The target was a protein adenylyltransferase, or possibly one domain of it. Its binding site was a mostly helical surface, with hydrophobic side chains lying among charged and polar ones.

Target sequence: MEESIRTRIDELLSVIRSFKDAERVRFIILYGSALRGEGWSDIDLAVYYDGTPDEAADFRLRVLCEVDEIFDVQIFQQLPLYVRVQVLRGEVIYCDSERFLHDIAWETVKEFDDFKHRFYDYIGMAPMR

The binder was a nanobody of 120 residues, starting from this sequence: QVQLVETGGGLVQAGGSLRLSCAASGNIFDIILMGWFRQAPGKQRELVAAIITPRLAVYADSVKGRFTISRDNTKGSVYLQMNSLKPEDTAVYYCAATEFIGEGLTEDYWGRGTQVTVSS

Here is the predicted structure of the unmutated complex.
Amino acid sequence: MEESIRTRIDELLSVIRSFKDAERVRFIILYGSALRGEGWSDIDLAVYYDGTPDEAADFRLRVLCEVDEIFDVQIFQQLPLYVRVQVLRGEVIYCDSERFLHDIAWETVKEFDDFKHRFYDYIGMAPMR
Amino acid sequence: QVQLVETGGGLVQAGGSLRLSCAASGNIFDIILMGWFRQAPGKQRELVAAIITPRLAVYADSVKGRFTISRDNTKGSVYLQMNSLKPEDTAVYYCAATEFIGEGLTEDYWGRGTQVTVSS
Repeated sequence: MEESIRTRIDELLSVIRSFKDAERVRFIILYGSALRGEGWSDIDLAVYYDGTPDEAADFRLRVLCEVDEIFDVQIFQQLPLYVRVQVLRGEVIYCDSERFLHDIAWETVKEFDDFKHRFYDYIGMAPMR
Repeated sequence: QVQLVETGGGLVQAGGSLRLSCAASGNIFDIILMGWFRQAPGKQRELVAAIITPRLAVYADSVKGRFTISRDNTKGSVYLQMNSLKPEDTAVYYCAATEFIGEGLTEDYWGRGTQVTVSS
């Protein structure tokens, strides 16, 4: 990760830490083009927020109101399954429990495998290649 | 295309160890996920372990603390160190890899499997 991106992310982390519900954030992962060092225009972050879907959506909006528009903040649990797998390959910016991160990673990989298996059984053929 | 070949299976007594190897060949640079699955007679195939990044490996509860997955990123090879083996670990073990081909689409590759038999 580039130093300029890390400086920007540290500013976002300071904003999040100022929230009363900051402890509900279980991990934050950087992914997308900014991670790869390409000609990026935004910084993609996925946040795991321990709450209801409505609480997570509200948290996302509060973060976006307080940070630079270059940030694209998404709630990990609300991303499409294949995106969640790609996010897990990113850089872990914050994690309050390595065990929790590993548990979520296991569940994500297992759900991904189960979905592909059930899809093949349902249609009786291999996925399009 | 990616081809996967497993080696290292065999017969071992309970409490013993085996190291499985999975050699990957072909276009390995777009592989996003590699792992080991197993299938015992009369049971469904189950995920045993997967490696997402060098620092993020995941394990089924039944093998945690006994099995270790690792990956040689330069060759795309993956390994499964199996310690403290139990008769319940008896199965055909399959190496698997997932390639991202774009727009939410993936392609899976499977090895032919290697038999692991743990005698009591």

Residues are numbered sequentially along each chain, not by an antibody scheme. All structures and binding effects were computed rather than measured, and may be mistaken. Each candidate was made by mutating the template, meaning the best binder up to that point.

## Candidate 1: I52→R and F100→M

In the binder's CDR2 loop, I52 rested against target L88, R89 and V109, while F100 in CDR3 grazed target Q86. Much weaker binding was computed for I52→R with F100→M. No reliable bound structure emerged. A charge among the nonpolar contacts of position 52 was a plausible cause, although the mutations were not tested separately.

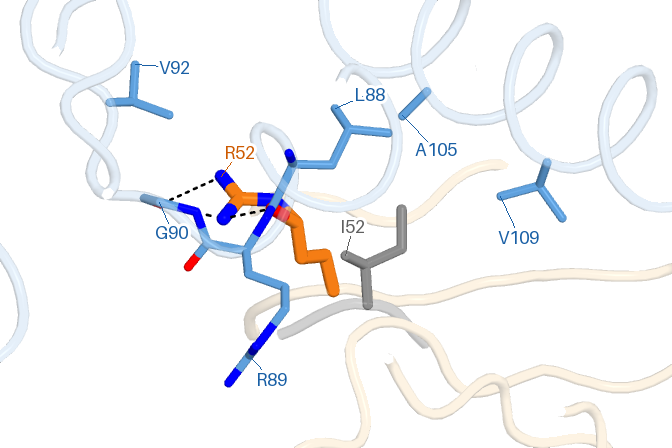
I52→R near target L88, R89 and V109, with the old side chain gray, the new one orange and target residues blue. The close-ups each come from a single predicted structure, whose polar contacts are dashed; the text goes by what most predictions agree on, which may be fewer bonds.

## Candidate 2: I52→V and L56→V

I52→V shortened the same isoleucine, and L56→V shortened a CDR2 neighbour that touched target L88, H102 and A105. Together they were predicted to impair binding severely. The nanobody could not be placed with confidence, perhaps because the valines left the hydrophobic surface around target L88 poorly covered.

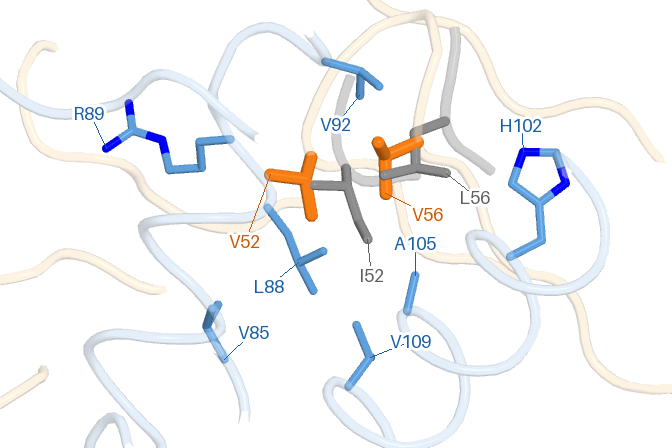
I52→V and L56→V beside target L88, H102, A105 and V109.

## Candidate 3: I52→L, T53→N and E107→Y

I52→L reshaped the side chain facing target L88, R89 and V109. It came with T53→N and E107→Y, at residues that lay against target R89 and R129, respectively. With these mutations, the binder appeared in the model to bind more tightly, and it became the template.

L52 kept the isoleucine's partners. N53 stayed against R89 and added hydrogen bonds to the target backbone at L88 and G90, whereas Y107 only brushed target Y120. The asparagine amide, which can both donate and accept hydrogen bonds, offered the likeliest explanation, though its contribution was not isolated.

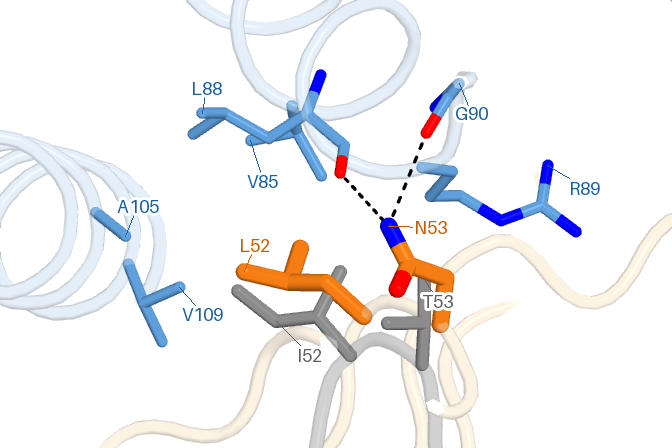
I52→L and T53→N with target L88, R89, G90 and V109.

## Candidate 4: V58→Q and Y107→E

V58→Q replaced a CDR2 valine seated against target A105, W106 and V109, and Y107→E removed the tyrosine near target Y120. The calculation gave far weaker binding, with no dependable arrangement of the complex. Since the starting binder had accommodated E107, suspicion fell on the longer, polar glutamine facing a hydrophobic patch.

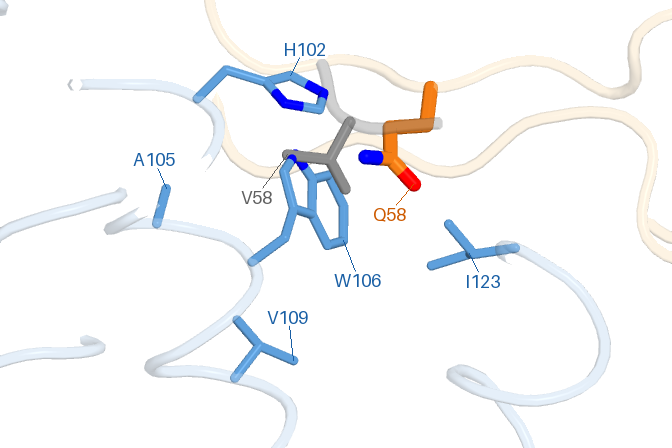
V58→Q opposite target A105, W106 and V109.

## Candidate 5: L52→F and G104→F

L52→F enlarged the residue touching target L88, R89 and V109, while G104→F added a ring where CDR3 scarcely reached target Y82. The pair had essentially no effect on predicted binding, and the template was retained.

F52 additionally reached target V85 and A105, and F104 settled against Y82. However, binder L33 lost target F112, and binder V58 lost target V109. The gains and losses may have cancelled.

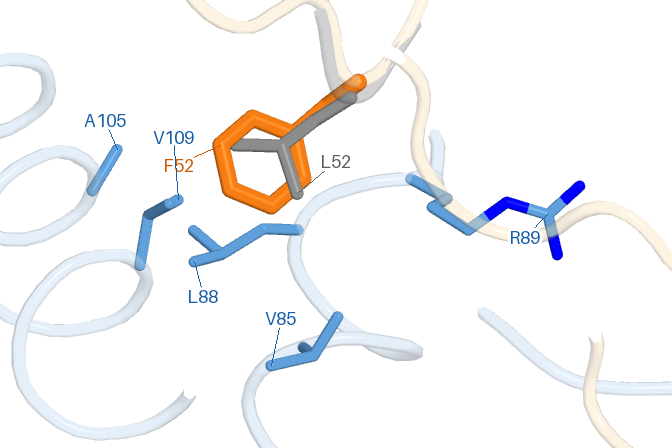
L52→F among target V85, L88, R89, A105 and V109.

## Candidate 6: N53→T and Y107→R

N53→T removed the amide bonded to the target backbone at L88 and G90, and Y107→R replaced the ring skimming target Y120. So altered, the binder was expected to bind much less tightly.

T53 still touched target R89 but lacked the hydrogen bonds, and R107 found no lasting partner. This supported a role for the asparagine, although the arginine could have added to the loss.

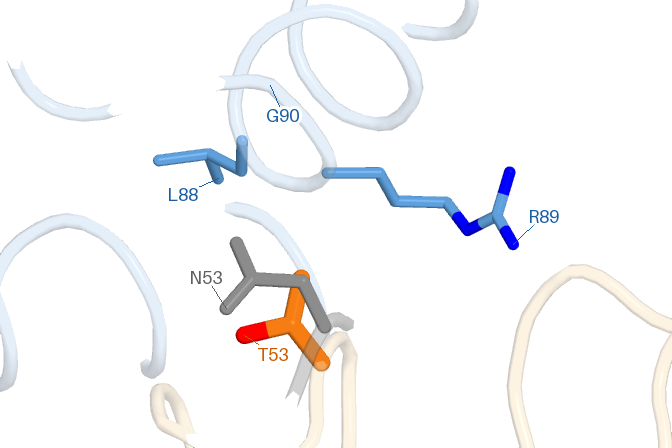
N53→T next to target L88, R89 and G90.

## Candidate 7: I32→N and N53→E

I32 in CDR1 leaned on target Q86 and R89 and hydrogen-bonded to R89 through its own backbone, while N53 held the target backbone nearby. Greatly weakened binding was computed for I32→N with N53→E.

No trustworthy complex was obtained. Glutamate might seem suited to target R89, but its charged side chain cannot donate hydrogen bonds as asparagine does. The loss of nonpolar contact at binder position 32 may also have mattered.

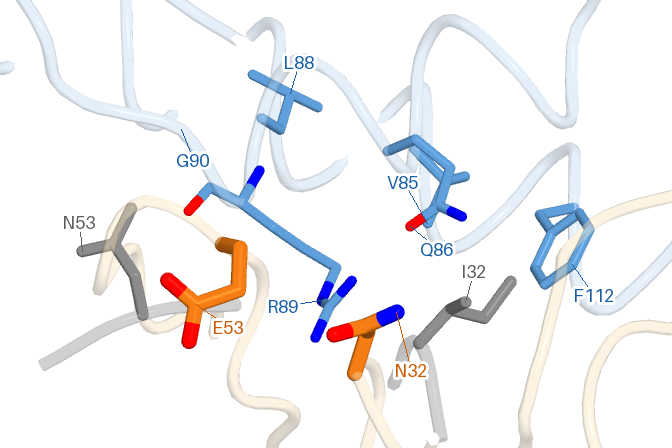
I32→N and N53→E near target Q86, L88, R89 and G90, with the variant laid onto the template's pose.

## Candidate 8: I32→M, L52→W and V58→M

I32→M, L52→W and V58→M put longer or bulkier side chains at positions that together covered target Q86, L88, R89, A105, W106 and V109. Introducing them sharply impaired predicted binding and left the binder's placement uncertain. All remained hydrophobic, so poor fit was a reasonable inference: tryptophan may have exceeded the room that had sufficed for phenylalanine.

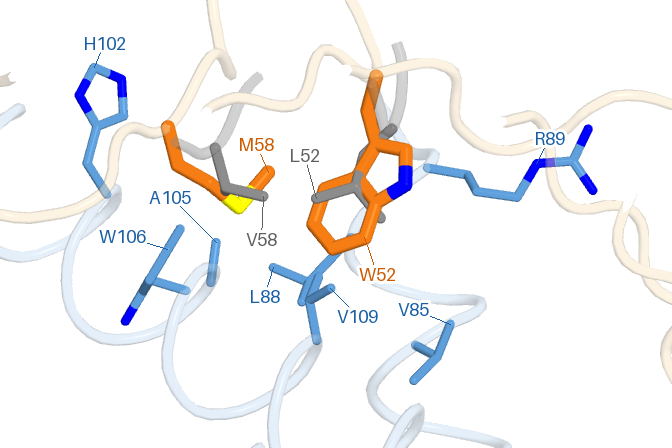
L52→W and V58→M facing target L88, R89, W106 and V109.

## Candidate 9: L52→K, Y59→N and F100→Y

L52→K placed a charge opposite target L88, R89 and V109. Y59→N changed a residue at the fringe of target W106, and F100→Y altered a ring now lying against target Y82. The resulting binder was predicted to hold the target far less tightly.

It adopted no convincing bound position. The parallel with the earlier arginine suggested that position 52 tolerated positive charge poorly, though both candidates carried other mutations.

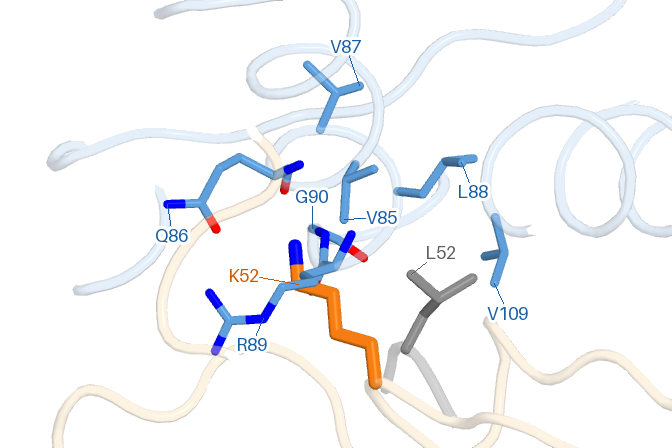
L52→K near target L88, R89 and V109, with the variant superimposed on the template's pose.

## Candidate 10: L33→G and L56→Y

L33→G deleted a CDR1 side chain touching target V109 and F112, and L56→Y enlarged one nestled among target L88, L101, H102 and A105. Computed binding was much weaker, and the geometry of the complex was unresolved. A gap or added flexibility at position 33, or crowding at position 56, could have been responsible.

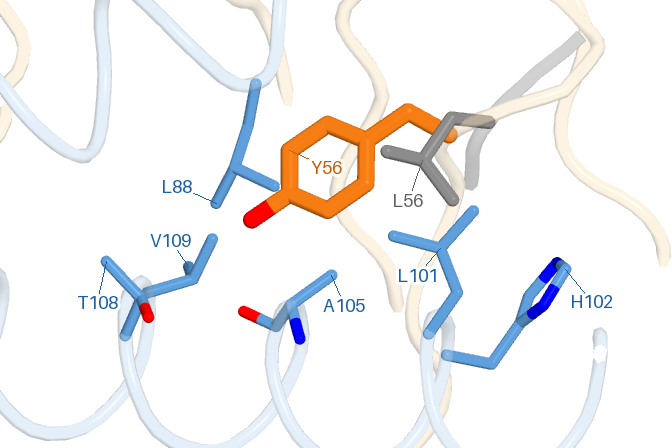
L56→Y among target L88, L101, H102 and A105, with the variant placed in the template's pose.

## Candidate 11: L52→I and D108→S

L52→I restored the original residue opposite target L88, R89 and V109. D108→S removed a CDR3 aspartate that formed a salt bridge with target K116 and a backbone hydrogen bond to target Y120. In the model, these mutations impaired binding.

I52 kept the same partners, but S108 made only a hydrogen bond to K116. Losing the charge pair probably contributed, as may the disappearance of contacts made by binder I31, L33 and V58.

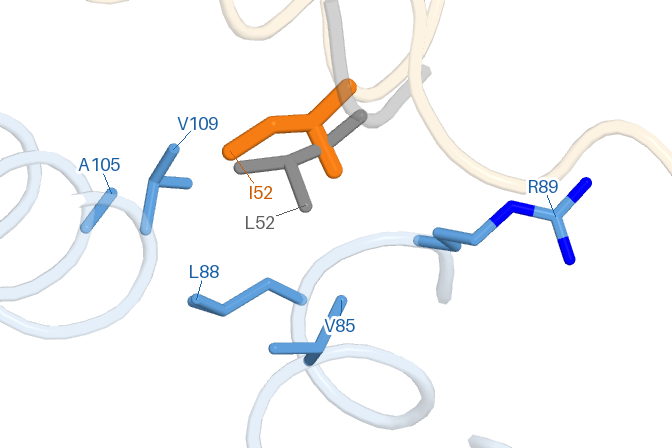
L52→I against target L88, R89 and V109.

## Candidate 12: I32→L and N53→Y

I32→L changed the branching beside target Q86 and R89, and N53→Y replaced the amide bonded to target L88 and G90. With both, the modelled binder appeared to bind less tightly.

L32 kept its contacts and also reached target V85 and F112, but Y53 lost the hydrogen bonds and made only glancing contact. Broader packing in CDR1 apparently did not compensate.

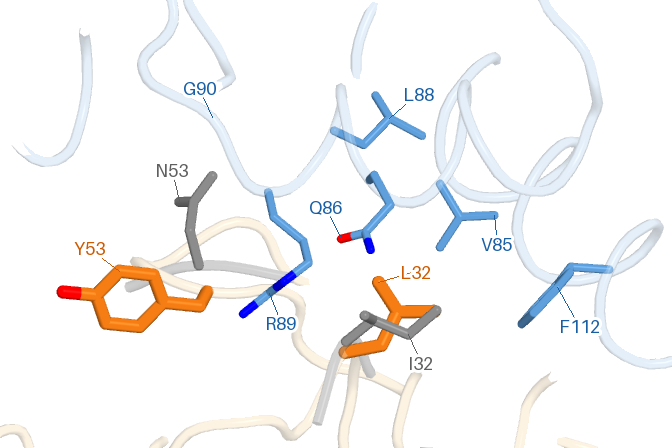
I32→L and N53→Y with target V85, Q86, L88, R89, G90 and F112.

## Candidate 13: I32→V, T106→S and D108→Y

I32→V trimmed the residue beside target Q86 and R89, T106→S trimmed one touching target F112, and D108→Y removed the charged partner of target K116. Weaker binding was computed for the combination.

V32 retained only R89, while S106 moved against K116. Y108 lay against target K116 and Y120 and hydrogen-bonded to target D113. These gains may have been outweighed by the missing salt bridge and the separation of binder L33 from target V109 and F112.

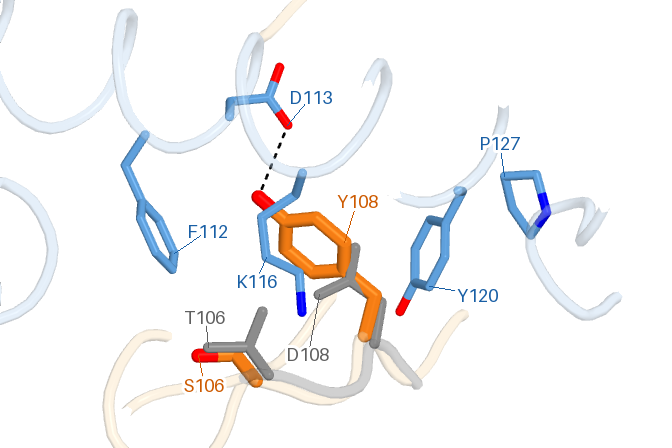
D108→Y and T106→S near target F112, D113, K116 and Y120.

## Candidate 14: L56→V and F100→Y

L56→V shortened the leucine among target L88, L101, H102 and A105, and F100→Y added a hydroxyl to the ring against target Y82. When introduced into the template, they were predicted to impair binding greatly.

Y100 still met Y82, but V56 hardly reached target L88, V92 and A105. The loss of leucine's reach was therefore the more likely cause, consistent with candidate 2.

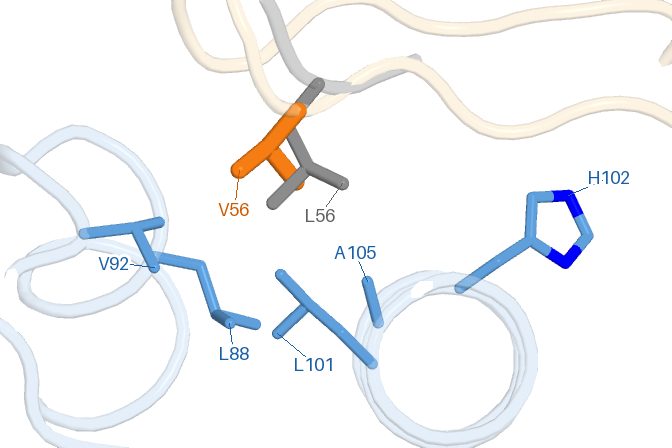
L56→V beside target L88, V92, L101, H102 and A105.

## Candidate 15: A57→S and F100→D

A57→S changed a CDR2 residue in marginal contact with target H102, and F100→D exchanged the ring against target Y82 for a carboxylate. This binder was predicted to bind more tightly, and it became the template.

D100 hydrogen-bonded to target Y82 and Q86, whose side chains are suitable donors for a carboxylate. S57 remained peripheral, although target H102 now met binder V58 and the backbone of Y59 instead of L56. The aspartate offered the more direct explanation, but an effect of the serine could not be excluded.

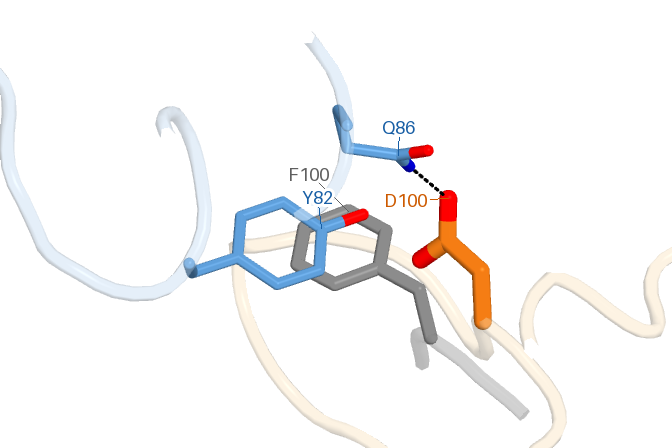
F100→D with target Y82 and Q86.

## Candidate 16: I32→S, L56→S and G104→T

I32→S and L56→S put small polar residues in place of those covering target Q86 and R89, and target L88, L101 and A105, respectively. G104→T added a side chain close to target Y82. The computation indicated much weaker binding and yielded no credible complex. Stripping nonpolar contact from both CDR1 and CDR2 was the probable reason.

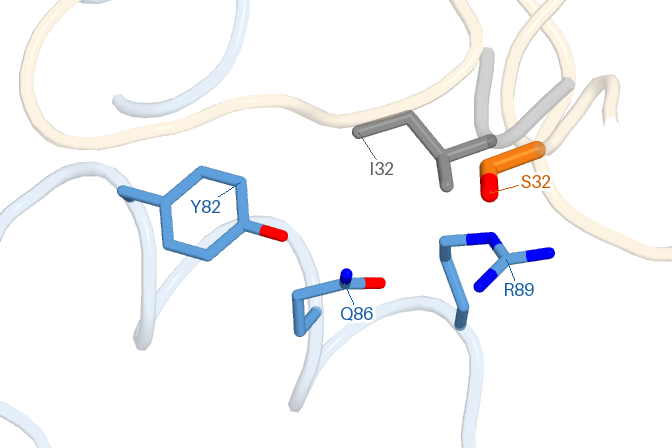
I32→S near target Y82, Q86 and R89, with the variant overlaid on the template's pose.

## Candidate 17: I31→V, Y59→F and Y107→W

I31→V shortened a residue just touching target R89, and Y59→F altered one whose backbone bonded to target H102. Y107→W replaced a tyrosine that, in this template, lay against target M128 and R129 and hydrogen-bonded to the R129 backbone. Together the mutations reduced predicted binding.

V31 had no stable contact, F59 merely brushed target W106, and W107 lay against target F112 instead. The lost hydrogen bonds may explain the decline. Because Y59 had bonded through its backbone, that loss suggested a shift in the binder's position.

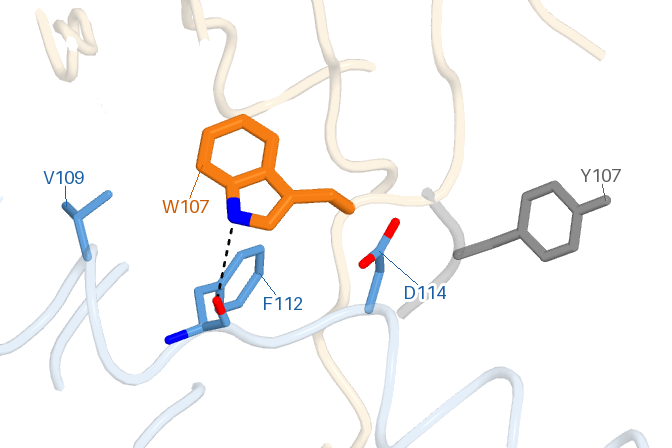
Y107→W near target V109, F112 and D114, with the template laid onto the new pose.

## The resulting design and the target's preferences

The best design overall was candidate 15, which carried I52→L, T53→N, A57→S, F100→D and E107→Y. Its predicted binding was far better than that of the starting nanobody, and its interface was modelled with moderate confidence.

Final sequence: QVQLVETGGGLVQAGGSLRLSCAASGNIFDIILMGWFRQAPGKQRELVAAILNPRLSVYADSVKGRFTISRDNTKGSVYLQMNSLKPEDTAVYYCAATEDIGEGLTYDYWGRGTQVTVSS

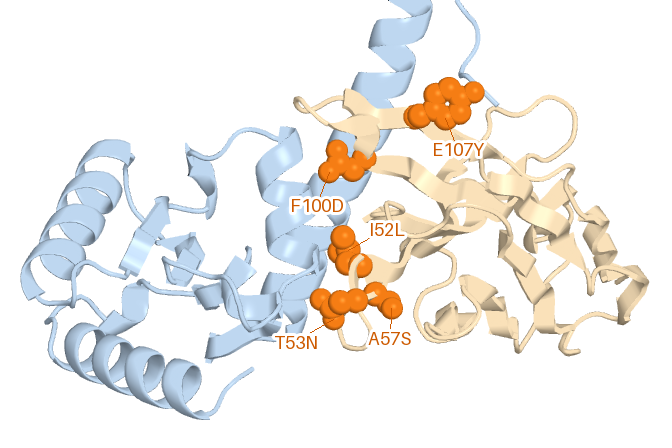
The whole final complex, with the target pale blue, the binder pale orange and side chains that differ from the start as orange spheres.

The predictions favored a closely fitted hydrophobic centre, with binder L33, L52, L56 and V58 covering target L88, L101, A105, W106, V109 and F112. Framework residues L47 and A60, which were never varied, also met target W106. Position 52 accommodated leucine, isoleucine or phenylalanine, whereas every candidate that replaced L56 fared much worse. No replacement of I32, beside target Q86 and R89, accompanied a gain.

Around that centre, the predictions favored specific polar partners: N53 for the target backbone at L88 and G90, D100 for target Y82 and Q86, D108 for target K116, and Y107 for the target loop at M128 and R129.

Because mutations always came in groups, these assignments remained inferences. The results argued against positive charge or very large rings at binder position 52, small or polar substitutes in the hydrophobic centre, and giving up the N53 hydrogen bonds or the D108 salt bridge for extra bulk.